# Designing a nanobody against a GerMN domain-containing protein

A surface made of loops poses an awkward chemical problem. Charged, polar and hydrophobic side chains lie close together, and a binder must compensate for the water it strips from each polar group it covers. The site considered here, on a GerMN domain-containing protein from Cohnella cholangitidis, is such a surface.

Target sequence: MGCCQGALEQLILGPQNSKDLHAVLTSDMKIEKLTPLADTVNVSLKHSDWEPKALVPAEMMEALVLTLTEATGLPQVRVVMNGDDSFLDSEQRSYDRPVTRPAYVNTLSR

Starting nanobody: QVQLQESGGGLVQAGGSLRLSCAASGTTISNHIMGWYRQAPGKEREFVAAIFTNGNTLYADSVKGRFTISRDNAKNTVYLQMNSLKPEDTAVYYCAVIEPGDSEPPGEFYWGQGTQVTVSS

Every structure described, and every gain, loss or lack of change, is a computational estimate rather than a measurement. Residues are numbered sequentially along each chain, without an antibody numbering scheme. Each step makes substitutions in the current lead, the best nanobody so far.

1. N56G in CDR2 and P100Y in CDR3 are together predicted to impair binding severely. In the starting nanobody, Asn56 hydrogen-bonds to target Asp84 and Ser86, while Pro100 rests against target Arg97. Glycine has no side chain to make those bonds, and tyrosine replaces a rigid backbone constraint with bulk. The variant cannot be placed reliably on the target, and either change could be responsible.

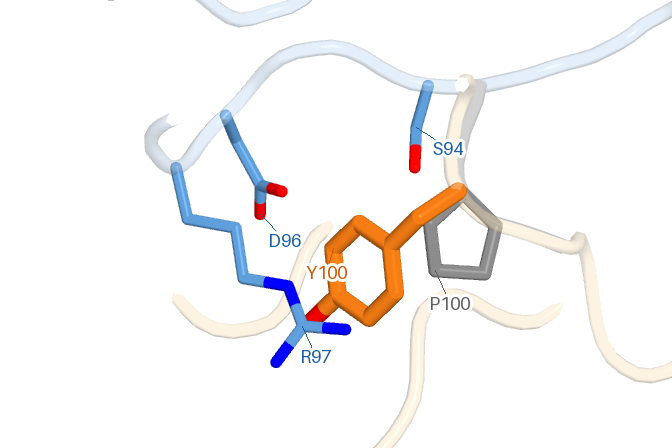
P100Y near target Ser94, Asp96 and Arg97, with the old side chain in gray, the new one in orange and target residues in blue. Each close-up shows one of several predicted models, with close polar atoms joined by dashes; only those that persist from model to model count as bonds in the text.

2. Combining F52S in CDR2 with D102L and F109N in CDR3 is predicted to be very harmful. Binder Phe52 lies against target Ser86, Phe87 and Leu88, and binder Asp102 hydrogen-bonds to target Thr100. Serine offers much less surface, and leucine has no side-chain acceptor, which may explain why no dependable complex emerges. Binder Phe109 has no steady contact to lose.

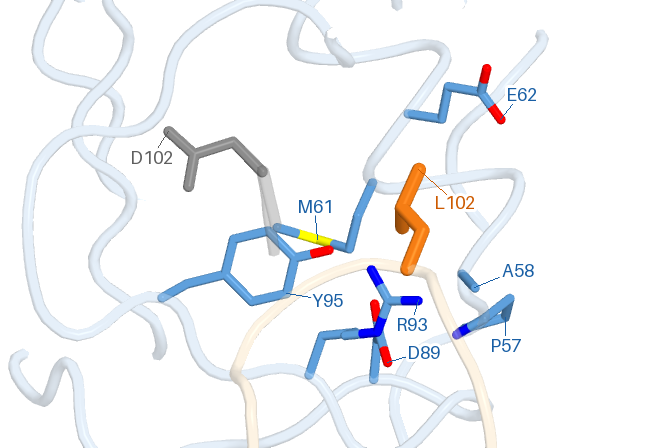
D102L, laid onto the earlier design's pose, with target Met61, Glu62, Asp89, Arg93 and Tyr95.

3. The adjacent CDR2 substitutions L58D and Y59G are predicted to be strongly deleterious. Binder Leu58 makes hydrophobic contact with target Pro52 and Leu88. Binder Tyr59 has no consistent target partner, but glycine there could loosen the nanobody's own structure. The variant's position is uncertain, and the two effects cannot be separated.

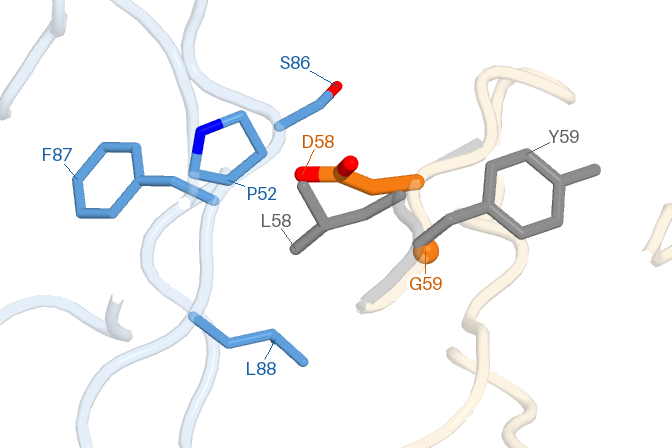
L58D and Y59G, superimposed on the earlier pose, beside target Pro52, Ser86, Phe87 and Leu88.

4. G101L and E104F, both in CDR3, are predicted to impair binding. Binder Gly101 forms a backbone-to-backbone hydrogen bond with target Ser94, and binder Glu104 touches target Ala103. Two bulky hydrophobic side chains may sit poorly among the polar groups nearby, although there is no trustworthy model of the complex to confirm this. The starting design remains the current lead.

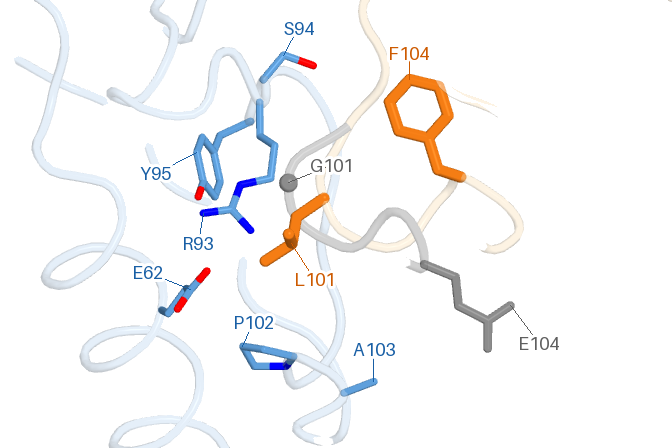
G101L and E104F with target Arg93, Ser94, Tyr95 and Ala103.

5. At the same positions, G101R and E104S are predicted to improve binding, and both are carried forward. Binder Arg101 keeps the backbone bond to target Ser94, adds salt bridges to target Asp89 and Glu91, and lies along target Glu91, Arg93, Tyr95 and Val99. These gains plausibly outweigh the nearby positive charge of Arg93, though Ser104, which only grazes target Thr100, may also contribute. Elsewhere, binder Asn54 gains a hydrogen bond to target Ser86, and binder Asp102 exchanges its side-chain bonds to target Thr100 for backbone bonding.

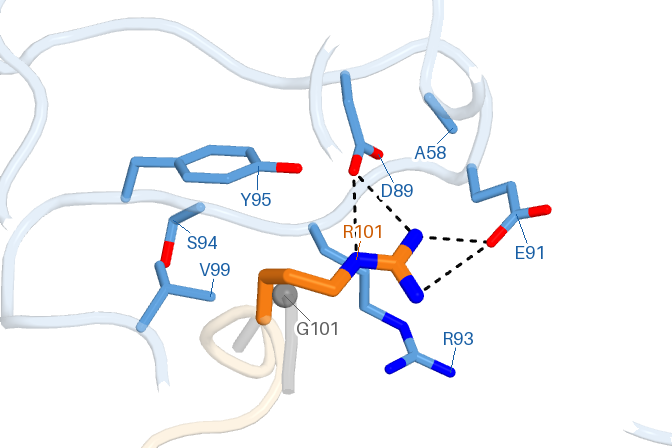
G101R among target Asp89, Glu91, Arg93, Ser94, Tyr95 and Val99.

6. F52M, R101M and the CDR3 substitution S103Q are predicted to be highly harmful. Methionine can reproduce neither the flat ring of binder Phe52 nor the salt bridges of binder Arg101, and glutamine lengthens a side chain that touches target Arg97. No reliable binding mode is found, so the cost of each change is unknown.

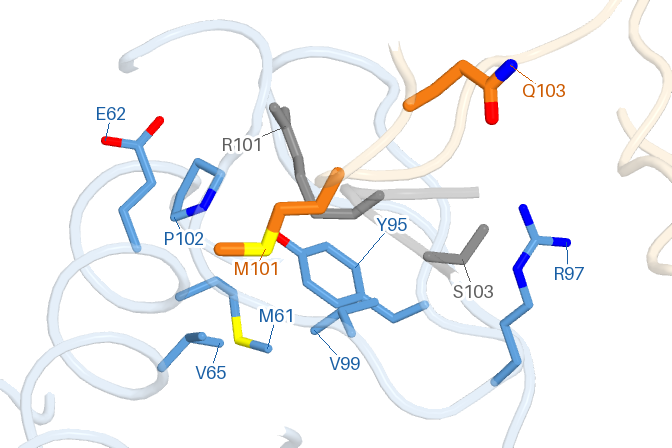
R101M and S103Q near target Tyr95, Arg97, Val99 and Pro102.

7. Pairing F52I with L58F is predicted to impair binding greatly. In the current lead, Phe52 and Leu58 both meet target Leu88, and Leu58 also touches target Ala54. The substitutions keep both positions hydrophobic but move the aromatic ring from one to the other, and the model no longer settles on a clear arrangement. Shape appears to matter here beyond hydrophobicity alone.

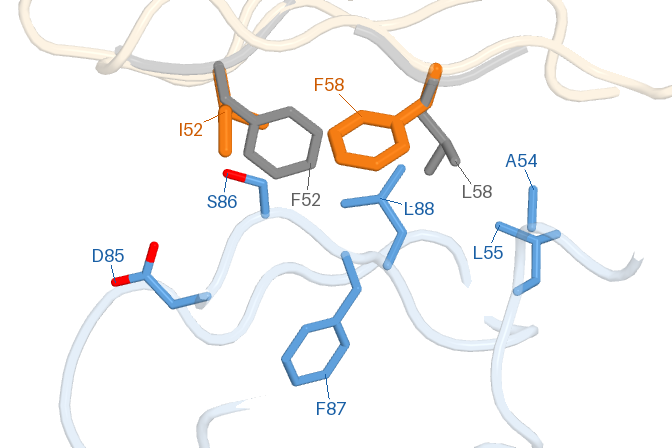
F52I and L58F, laid onto the earlier pose, with target Ala54, Ser86, Phe87 and Leu88.

8. The CDR3 substitutions E99P, P100S and P105D are predicted to be neutral and are not retained. Binder Pro99 gives up the glutamate's salt bridge to target Arg93, yet still touches that residue and bonds to the backbone of target Ser94. Binder Ser100 preserves contact with target Arg97, while position 105 loses only a marginal contact. Binder Phe109 now reaches target Gln92 and Arg93, perhaps offsetting the loss of backbone bonds between binder Asp102 and target Thr100.

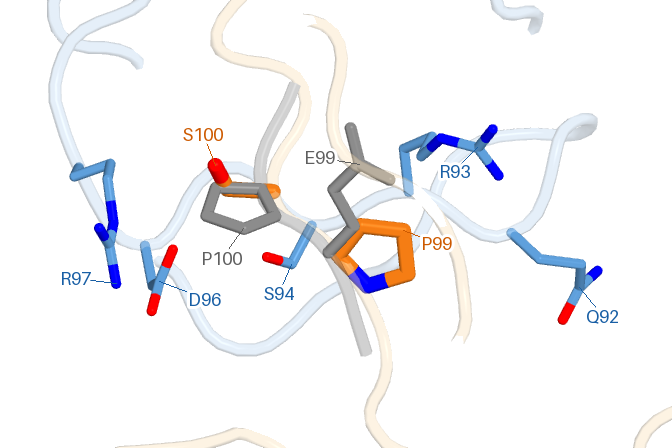
E99P and P100S alongside target Gln92, Arg93, Ser94, Asp96 and Arg97.

9. With F52I and N56E, the predicted effect is severely deleterious. Binder Phe52 and Asn56 both contact target Ser86, so this step alters two supports of one patch. Isoleucine removes the ring, and glutamate would bring negative charge toward target Asp84. Repulsion is a reasonable guess, but the variant's placement is too uncertain to show it.

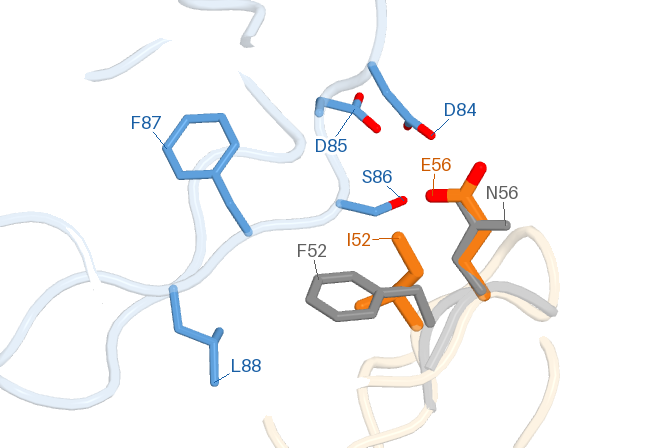
F52I and N56E, superimposed on the earlier pose, beside target Asp84 through Leu88.

10. N56K together with R101D is predicted to be very harmful. Aspartate at binder position 101 would face the acidic target residues Asp89 and Glu91, replacing attraction with likely repulsion. Lysine might seem suited to target Asp84, but it is longer than binder Asn56 and lacks its amide. No convincing complex is obtained.

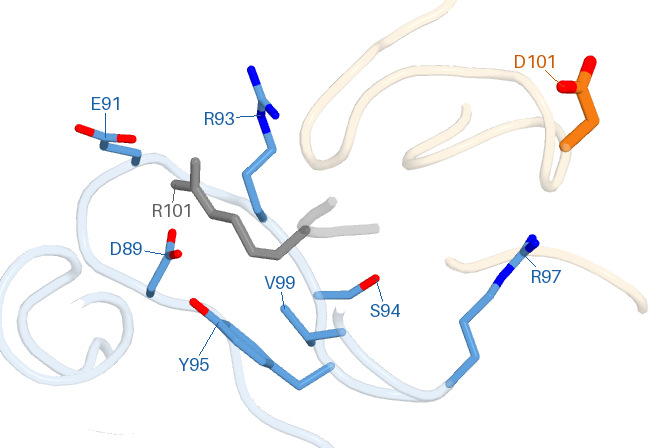
R101D, laid onto the earlier pose, among target Asp89, Glu91, Arg93 and Tyr95.

11. I33V in CDR1 and E99P are predicted to be beneficial, and the variant becomes the current lead. The smaller Val33 touches target Ser94, where isoleucine touches target Asp96. Asp96 now meets binder Phe52 and hydrogen-bonds to binder Thr53, suggesting that the trimmed side chain makes room for CDR2. Binder Pro99 again keeps the backbone bond to target Ser94 and may stiffen CDR3. Binder Asp61 gains contact with target Lys53, while binder Asn54 and Asp102 lose hydrogen bonds. Neither substitution can take sole credit.

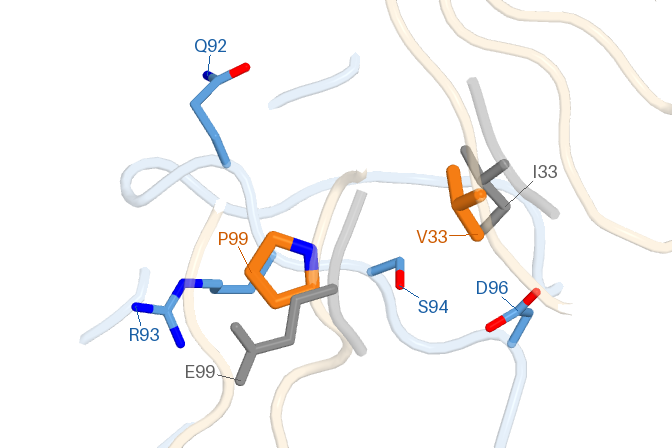
E99P and I33V near target Gln92, Arg93, Ser94 and Asp96.

12. Introducing F52Y and R101Q is predicted to impair binding sharply. Binder Phe52 now sits among target Ser86, Phe87, Leu88 and Asp96, where an added hydroxyl may be hard to accommodate. Glutamine is polar but cannot replace the salt bridges of binder Arg101. Both explanations are tentative, because the variant has no well-defined position on the target.

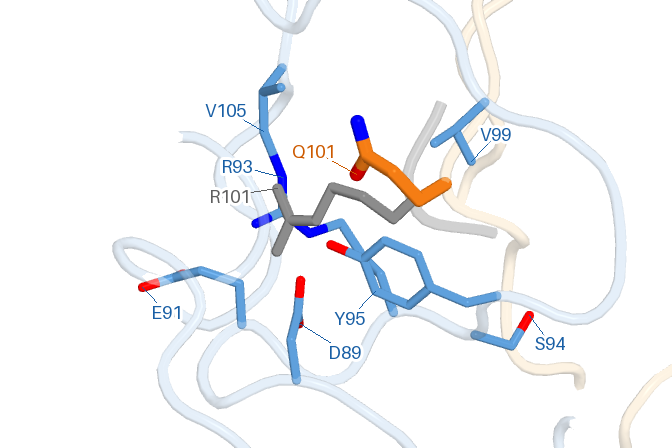
R101Q with target Asp89, Glu91, Arg93, Tyr95 and Val99.

13. F52H and N54Y, both in CDR2, are predicted to be strongly deleterious. Binder His52 touches target Asp85, Ser86 and Asp96 but loses the phenylalanine's contacts with target Phe87 and Leu88. Binder Tyr54 finds no steady partner, and hydrogen bonds from binder Thr53 to target Asp96 and from binder Asn56 to target Ser86 disappear. Although binder Leu58 picks up target Phe87, the smaller, more polar ring seems a poor match for this patch.

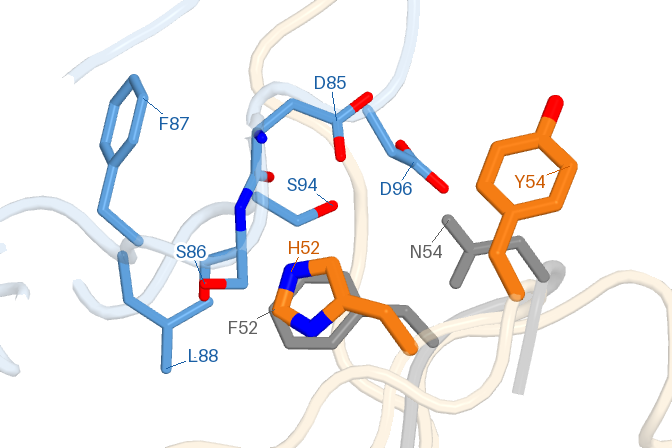
F52H and N54Y beside target Asp85, Ser86, Phe87, Leu88 and Asp96.

14. The combination of L58Y and D102Q is predicted to be harmful. Binder Tyr58 contacts target Lys53 in place of Leu88, and binder Gln102 loses the aspartate's faint contacts with target Arg97 and Thr100. A new hydrogen bond from the backbone of binder Asn31 to target Arg97 apparently does not compensate.

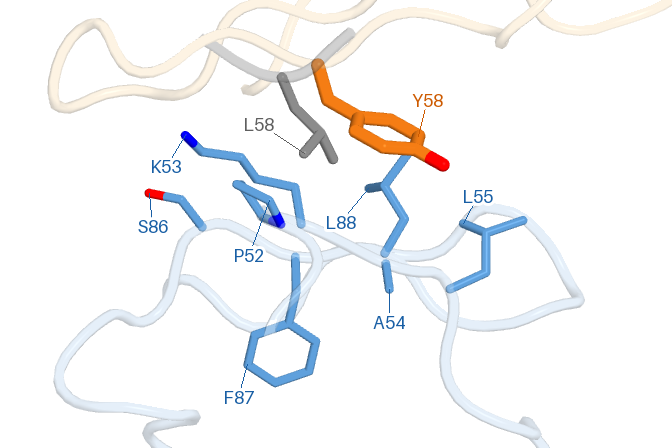
L58Y near target Pro52, Lys53, Ala54 and Leu88.

15. T53H and L58D in CDR2, with the reversion R101G, are predicted to be helpful, and all three enter the current lead. Binder His53 hydrogen-bonds to target Asp96 through both backbone and side chain, and lies against Asp96 and Arg97. Binder Asp58 trades contact with target Leu88 for a salt bridge to target Lys53. Gly101 surrenders the arginine's salt bridges and packing but keeps the backbone bond to target Ser94, while binder Asp102 regains its side-chain bonds to target Thr100. L58D also appears in step 3, so that loss may reflect Y59G or the different surrounding sequence.

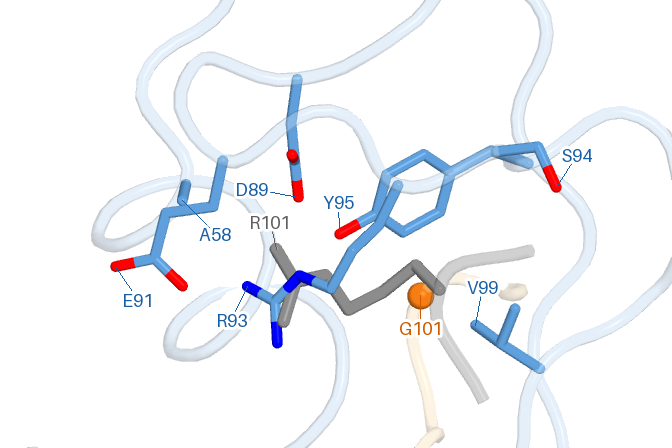
R101G among target Asp89, Glu91, Arg93, Ser94, Tyr95 and Val99.

16. F52Y with P99T is predicted to be highly deleterious. Tyrosine again adds a hydroxyl to the binder ring beside target Phe87 and Leu88. Threonine removes the proline's constraint where the binder backbone bonds to target Ser94. The complex cannot be modelled with confidence. Since earlier leads manage without proline at position 99, suspicion leans toward the tyrosine, without proof.

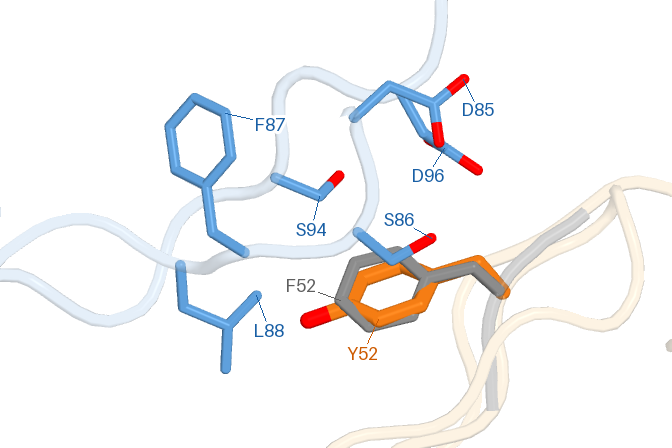
F52Y, superimposed on the earlier pose, with target Ser86, Phe87, Leu88 and Asp96.

17. P99L, P100S and P105S are predicted to impair binding severely. Binder Pro99 bonds to target Ser94, whereas Pro100 and Pro105 only brush the target, so direct contacts explain little of why the variant lacks a dependable placement. Removing three prolines may leave CDR3 too flexible. P100S is tolerated in step 8, where a proline is introduced next to it.

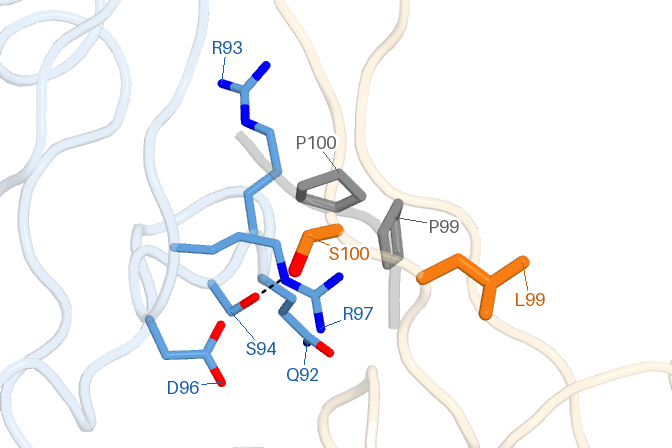
P99L and P100S alongside target Gln92, Arg93, Ser94, Asp96 and Arg97.

The best design overall comes from step 15. It carries I33V, T53H, L58D, E99P and E104S, has a confidently modelled interface, and is predicted to bind far better than the starting nanobody.

Final sequence: QVQLQESGGGLVQAGGSLRLSCAASGTTISNHVMGWYRQAPGKEREFVAAIFHNGNTDYADSVKGRFTISRDNAKNTVYLQMNSLKPEDTAVYYCAVIPPGDSSPPGEFYWGQGTQVTVSS

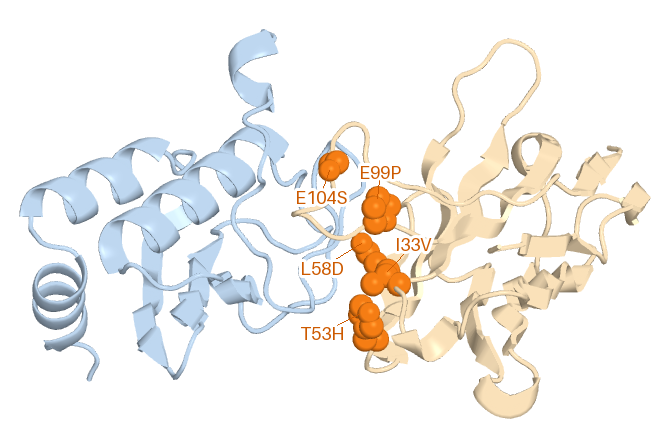
The whole final complex, with the target in pale blue, the binder in pale orange and side chains that differ from the start as orange spheres.

The predictions favor a hydrophobic center in which binder Phe47, Phe52 and Ile98 gather around target Leu88, with Phe52 also covering target Phe87. Beside it, binder Tyr37 and Phe109 meet target Gln92, and a compact Val33 touches target Ser94. CDR2 supplies matched polar groups: the amide of Asn56 for target Ser86, the ring of His53 for target Asp96 and Arg97, and the carboxylate of Asp58 for target Lys53.

In CDR3, the favored designs bond to target Ser94 through the backbone at positions 99 and 101. Position 101 accepts either arginine, which reaches target Asp89 and Glu91, or glycine, which accompanies side-chain bonds from binder Asp102 to target Thr100.

The predictions argue against replacing binder Phe52 or Asn56, since every variant that does so fares much worse. They also disfavor an acid at position 101, aromatic rings at 58, glycine at 59, and stripping CDR3 of its prolines. Because every step combines substitutions, these preferences are inferences from the overall pattern.